The target is a MerR family transcriptional regulator from Micrococcaceae.

Target sequence: MSIQIENLTPSDLDQLVSTVDAAAAAGVHPQTVRQWKARGKLDPSGLDKYNRPLYKLVDVLRTEKETRYRR

Starting minibinder sequence: DDDSEDERDRRRRKRRLKIAFRQLKDDLLDVVEAAEAVESSGSAIALRYYRRAKARAIEALRRFRKLYRASGEDISDRTYKLIRRIASKLQ

Backbone model:
């Protein structure tokens, strides 16, 4: 495969996910995701059609990994 | 019938699956970060690191799939499907 960067690119984890899906992906309760938002550790990257926050999956995974190590 | 031994085996398999899932998520994140470095630098060193990160993610995916099939566990349909869909791009 000569085009490796195109198989998994930075944009592949840019998918926007709800608070519930973010919590599921990170392995935390939805309230933890809300707390991350309230404390500025995780910023929404969009809104759904009902104005609820949407997050980039990559940001969710980064935030969980960082909070895991910085207990 | 020794239900105690079967229960210990089940907990062991569930724990192994959980660890493999976390490793897969971490390796996928590393691939994305390495890809960002390639896009920003264009360097041969960054590209070599990206290839190594991708290889680790592919191995983590293979291990996760094997353990998941063997476990009979259901981590979460939404979480499993989301991560599996993204990881399938490594093929």
């Amino acid at each position: 495969m000569s085009i490796q960067i195109e198989n998994l690119t930075p944009s592949d984890l840019d998918q926007l996910v709800s608070t519930v899906d973010a919590a599921a992906a990170a392995g935390v309760h939805p309230q933890t995701v809300r707390q991350w938002k309230a404390r500025g550790k995780l910023d929404p990257s969009g809104l759904d059609k009902y104005n609820r926050p949407l997050y980039k999956l990559v940001d969710v995974l980064r935030t969980e990994k960082e909070t895991r190590y910085r207990r | 019938d020794d239900d105690s031994e079967d229960e210990r085996d089940r907990r062991r398999r569930k724990r192994r699956l959980k660890i493999a899932f976390r490793q897969l998520k971490d390796d996928l994140l590393d691939v994305v970060e390495a890809a960002e470095a390639v896009e920003s630098s264009g360097s041969a060193i960054a590209l070599r690191y990206y290839r190594r990160a991708k290889a680790r993610a592919i191995e983590a995916l293979r291990r996760f799939r094997k353990l998941y099939r063997a476990s009979g566990e259901d981590i979460s349909d939404r979480t499993y499907k989301l991560i599996r869909r993204i990881a399938s791009k490594l093929q």

All structures and binding outcomes described here are computed predictions, not measurements.

## Design 1: K25R

Does K25R make this a better binder? Yes, the prediction says it does. On the binder's first helix, K25 only hydrogen-bonds to the backbone of target A25. Arginine keeps that bond, adds one to the backbone of target A26, rests against target A26 and L61, and forms a salt bridge with target E64. Its broad, charged tip probably gains enough this way to offset the nearby positive charge of target R68. This design becomes the template.

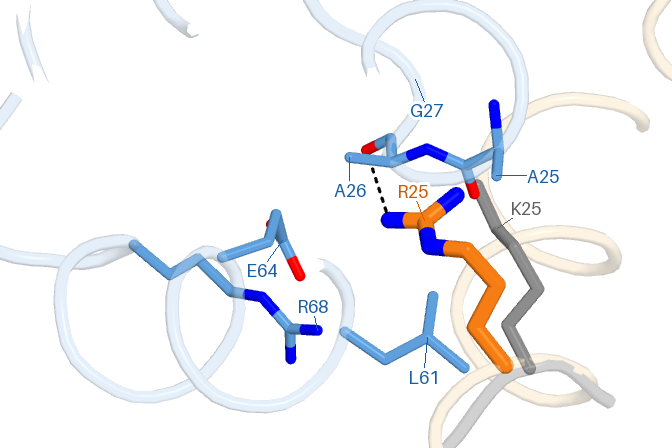
K25R near target A25, A26, L61, E64 and R68, with the old side chain gray, the new one orange and target residues blue. The close-ups each come from a single predicted structure, whose polar contacts are dashed; only those that persist from model to model count as bonds in the text.

## Design 2: D26Q

How does D26Q affect affinity? Predicted affinity falls sharply. Binder D26 forms a salt bridge with target R68, whereas glutamine offers it a neutral hydrogen bond and leans on target K65. The charge pair seems worth keeping, even with the target's acidic E64 close by, and D26 stays.

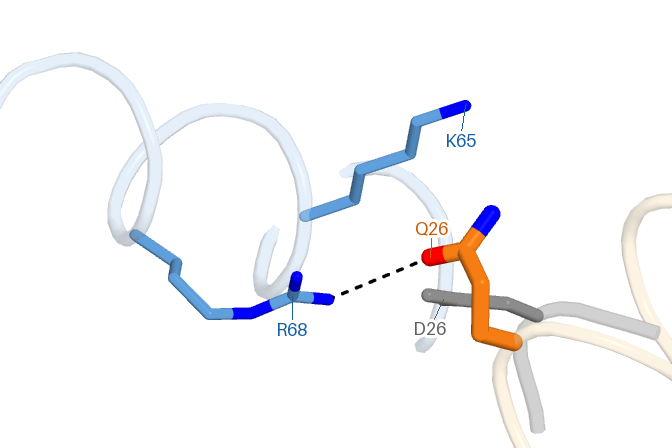
D26Q beside target K65 and R68.

## Design 3: R78K/T79A

Would R78K/T79A hurt the binder's grip? No, it is expected to improve it. On the third helix, R78 touches target V20 and pairs with target D21, while lysine only grazes D21. Alanine gives up the hydrogen bond from T79 to the backbone of target A24, but nestles against both A24 and A25. A small side chain may suit this alanine patch, though neither substitution is tested alone. Both enter the template.

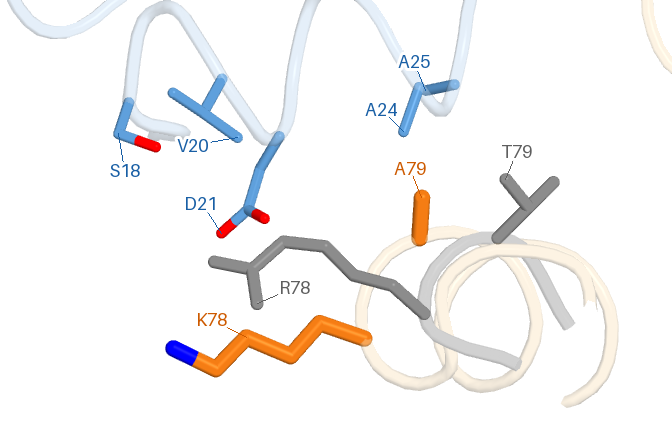
R78K/T79A with target V20, D21, A24 and A25.

## Design 4: R25Q/E39R/R85K

Is binding enhanced by R25Q/E39R/R85K? No, modelled binding is greatly diminished. Binder Q25 keeps the backbone hydrogen bonds but loses the salt bridge to target E64 and the packing against target A26 and L61. Position 39 loosens its contact with target P10, and position 85 trades a hydrogen bond to target Q15 for a salt bridge to target D21. The binder also shifts. Losing R25 is a plausible cause, but all three may contribute, and none is kept.

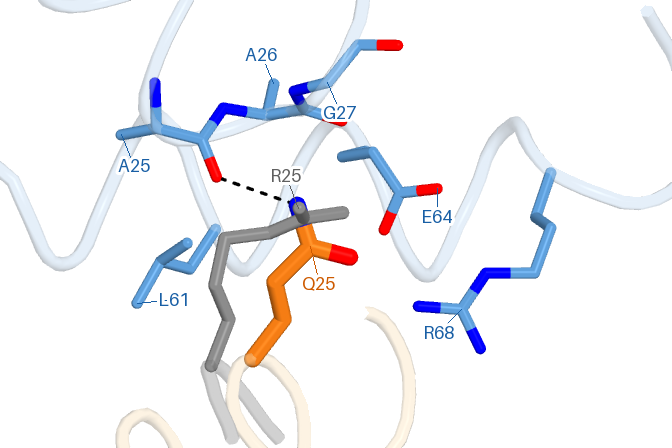
R25Q with target A25, A26, L61 and E64.

## Design 5: L82R/L90F

What's the likely effect of L82R/L90F? A loss in predicted binding. Binder L82 lies against target L57, while arginine turns to target Q15, V17 and D21, forming a salt bridge with the last. Position 90 moves from target L8 to P10, and binder V31 and V32 also lose hold of L8. Disturbed nonpolar packing may outweigh the new polar contacts. The template is unchanged.

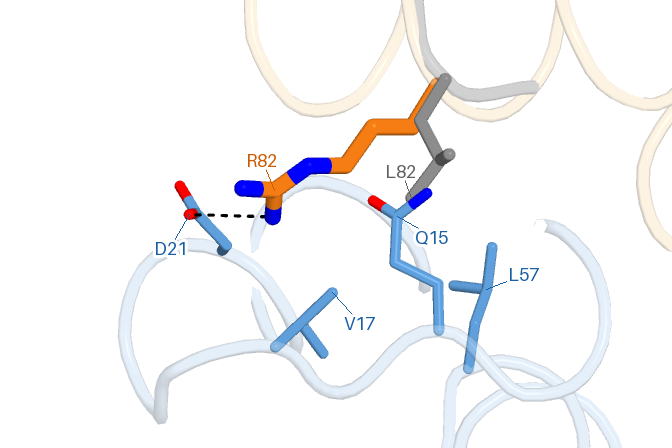
L82R among target Q15, V17, D21 and L57.

## Design 6: Y50E

Does Y50E make a better binder? No, it is predicted to make a worse one. On the second helix, Y50 covers target I5. Glutamate finds no lasting contact, and the binder settles differently, losing several first-helix contacts with target I3, I5 and L8. A short, charged side chain is probably a poor replacement for a ring on this nonpolar stretch, and Y50 remains.

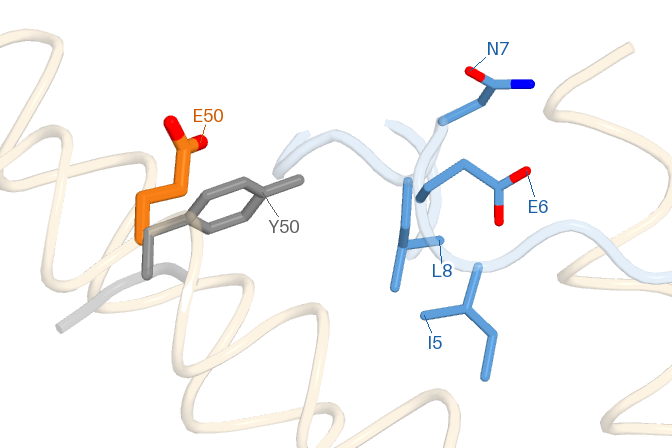
Y50E beside target I5, E6, N7 and L8.

## Design 7: Y50H/R85W

What does Y50H/R85W do to affinity? Computed affinity decreases. Tryptophan replaces the hydrogen bond to target Q15 with broad packing across target D12, L13, Q15 and L57. Histidine, like glutamate before it, lets go of target I5, and the binder again moves. The resemblance suggests that losing tyrosine matters, although W85 may share the blame. Neither is carried forward.

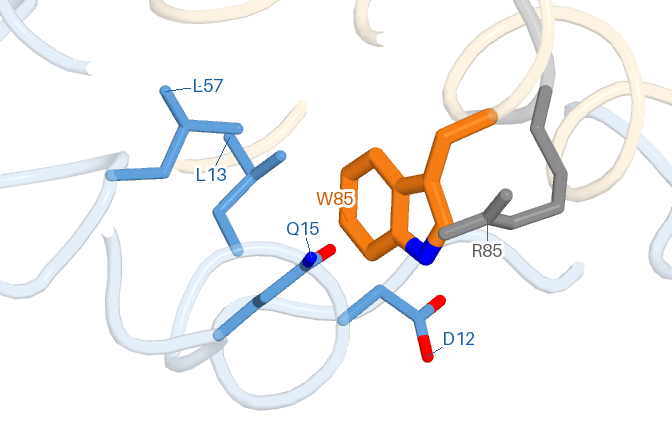
R85W with target D12, L13, Q15 and L57.

## Design 8: R25I/V38I/L82I

Would R25I/V38I/L82I hurt the grip? Yes, it is predicted to weaken it severely. In the template, R25 bonds to target A25, A26 and E64, V38 touches target I3 and I5, and L82 meets target L57. The variant cannot be placed reliably on the target, so its contacts are unknown. Isoleucine's inability to make arginine's polar bonds is one possible explanation. The template stands.

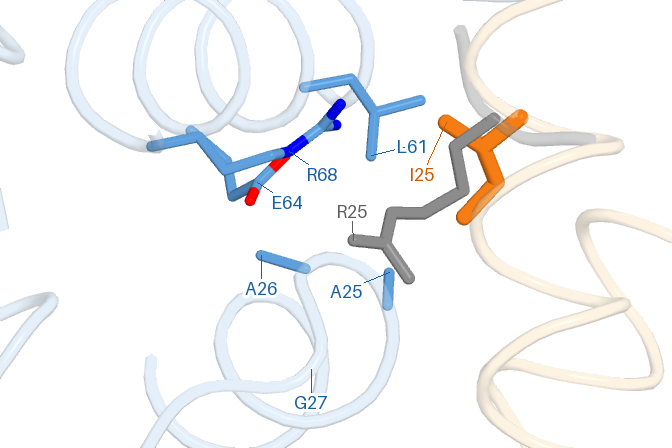
R25I with target A25, A26, L61 and E64.

## Design 9: E33S/E39A

Is binding enhanced by E33S/E39A? No, it is diminished in the model. Binder E33 forms a salt bridge with target R62 and E39 rests on target P10, but neither shorter replacement keeps a stable contact. The bridge from binder D30 to target K65 also disappears. Weaker pairing with the target's basic helix may explain the decline, and both glutamates stay.

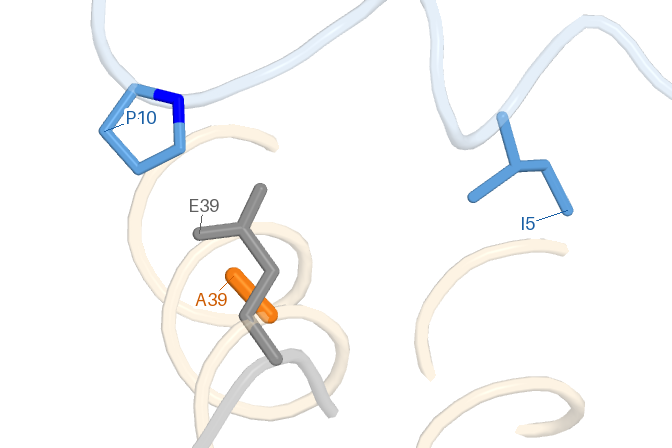
E39A near target I5 and P10.

## Design 10: F21Q/E36A/K89Q

What is likely to follow from F21Q/E36A/K89Q? A large loss in predicted binding. Binder position 21 only brushes the target either way. Alanine removes the contacts of E36 with target P10 and R62, including a salt bridge. Position 89 leaves target N7 and D12 for Q15, breaking another bridge, and the binder shifts. The lost charge pairs may be costly together, but their shares cannot be separated. The design is set aside.

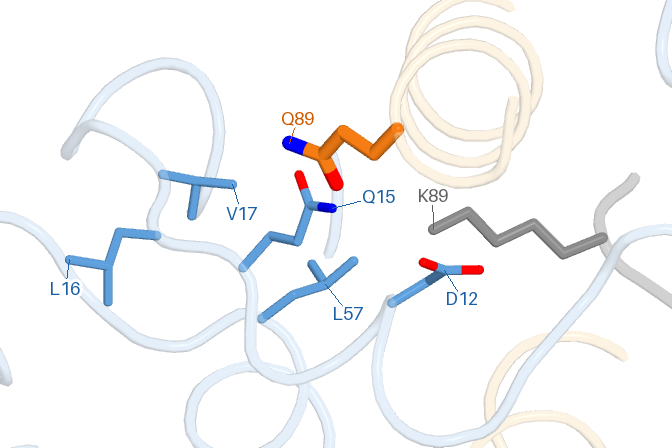
K89Q near target D12, Q15 and L57, with the old binder laid onto the new pose.

## Design 11: F21M

Does F21M improve the binder? No, predicted binding is worse. Phenylalanine and methionine both skim target A24 and A25, and binder Y50 gains a hydrogen bond to the backbone of target L8. These contacts do not explain the decline. The template keeps F21.

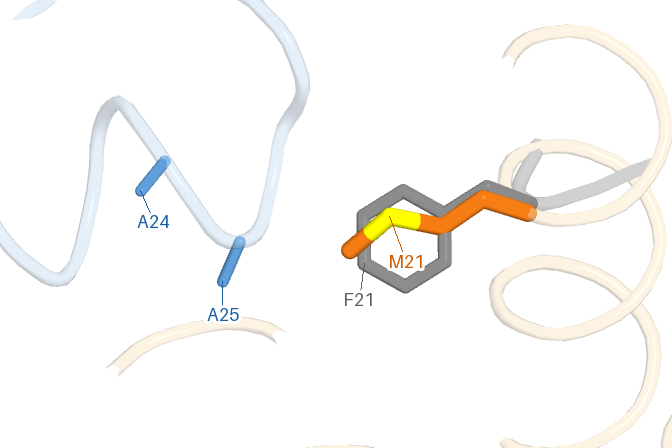
F21M beside target A24 and A25.

## Design 12: D26W/A79L

How does affinity respond to D26W/A79L? It is predicted to drop steeply. Binder D26 pairs with target R68 and touches K65, while A79 fits against target A24 and A25. No dependable bound arrangement emerges for the variant. The missing charge, added bulk at either site, or both could be responsible. Neither substitution is kept.

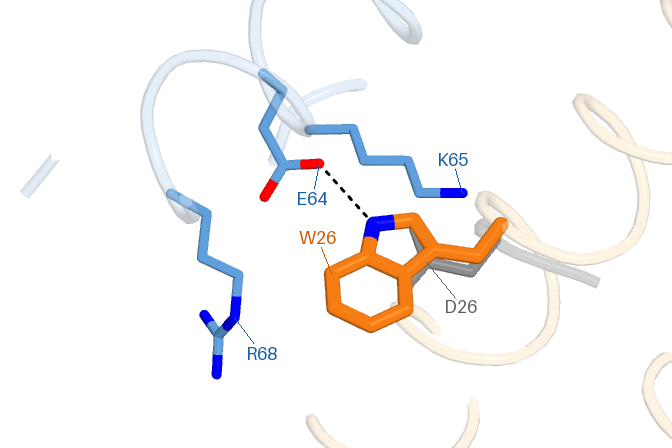
D26W with target E64, K65 and R68.

## Design 13: L82N/K89L

Would L82N/K89L loosen the binder's hold? Yes, modelled binding is much weaker. Position 82 leaves target L57 for A24. Leucine at 89 loses lysine's salt bridge to target D12 and its contact with target N7, making only glancing contacts as the binder repositions. The acidic D12 probably prefers a polar partner here, though N82 may also cost something. The template stays as it is.

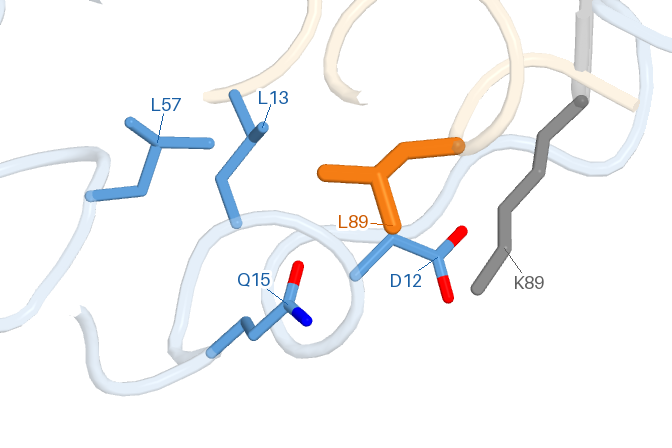
K89L near target D12, Q15 and L57, with the old binder superimposed on the new pose.

## Design 14: K66A/L82R/K89Q

Is binding enhanced by K66A/L82R/K89Q? Yes, predicted binding is greatly enhanced. Binder R82 exchanges packing against target L57 for a hydrogen bond to target Q15 and a salt bridge to D21. Binder Q89 gives up the salt bridge to target D12 but hydrogen-bonds to it and lies against target P10. Binder position 66 has no lasting target contact before or after.

L82R and K89Q each appear earlier in a losing combination, so context matters: in design 10, Q89 meets target Q15 instead. Here the two may complement each other along the target's polar edge, although an indirect effect of K66A cannot be excluded. All three join the template.

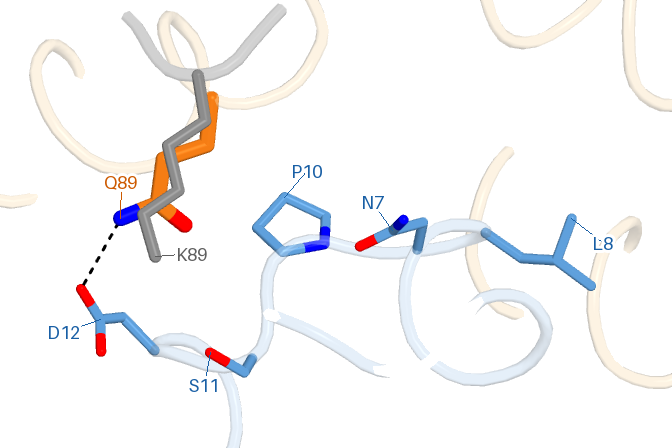
K89Q with target N7, P10 and D12.

## Design 15: E39Y/Y50R/R85K

What's the likely effect of E39Y/Y50R/R85K? A heavy loss in computed binding. In the new template, Y50 lies against target L8 and hydrogen-bonds to its backbone, while R85 pairs with target D12. Arginine at 50 merely grazes target E6, K85 has no stable partner, and Y39 loses the faint contacts of E39 with target I5 and L8. The binder shifts, plausibly because two anchors go at once. None of these is retained.

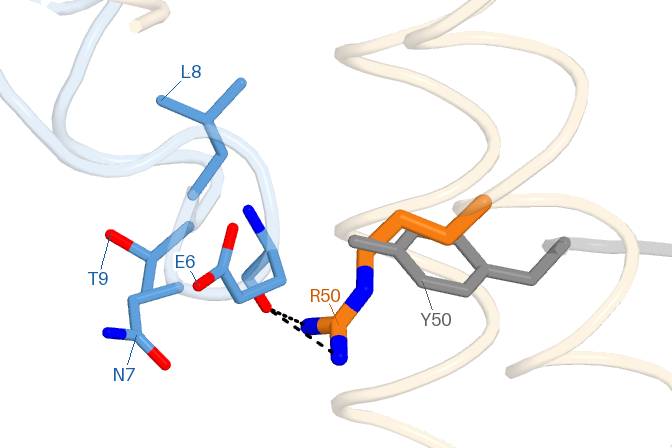
Y50R beside target E6, N7, L8 and T9.

## Design 16: S4G

Does S4G make a better binder? No, it is predicted to be about the same. Neither serine nor glycine at this early position in the binder's first helix holds a target contact, which probably explains the indifference. The template keeps S4.

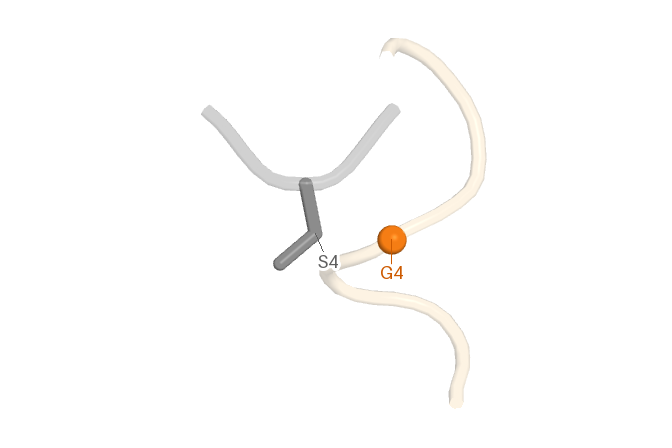
S4G, with no target residue close enough to be drawn.

## The final design

The best overall is design 14, which carries K25R/K66A/R78K/T79A/L82R/K89Q and is predicted to bind far better than the start, with a confidently modelled interface.

Final sequence: DDDSEDERDRRRRKRRLKIAFRQLRDDLLDVVEAAEAVESSGSAIALRYYRRAKARAIEALRRFRALYRASGEDISDKAYKRIRRIASQLQ

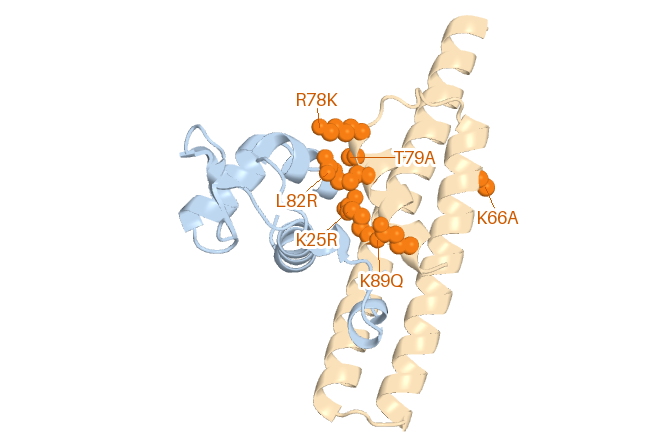
The whole final complex, with the target pale blue, the binder pale orange and side chains that differ from the start as orange spheres.

## What this target wants

On the binder's first helix, the predictions favor arginine at 25 to reach target E64 and the backbone of A25 and A26, and aspartate at 26 to pair with target R68. Single substitutions support both. Binder D30 and E36 extend the charge matching to target K65 and R62.

Nonpolar binder residues L29, V32, A35, V38, I86 and L90 cover a surface that includes target L8, P10, L13, V58 and L61. Beside them, the predictions prefer tyrosine at 50 and phenylalanine at 21.

On the third helix, where the evidence comes from combinations, they favor a small residue at 79 against target A24, K78 and R82 facing target D21, and R85 and Q89 facing target D12. They disfavor neutralizing the acidic interface residues, replacing R25 or Y50, and the tested combinations that put leucine at 79 or 89.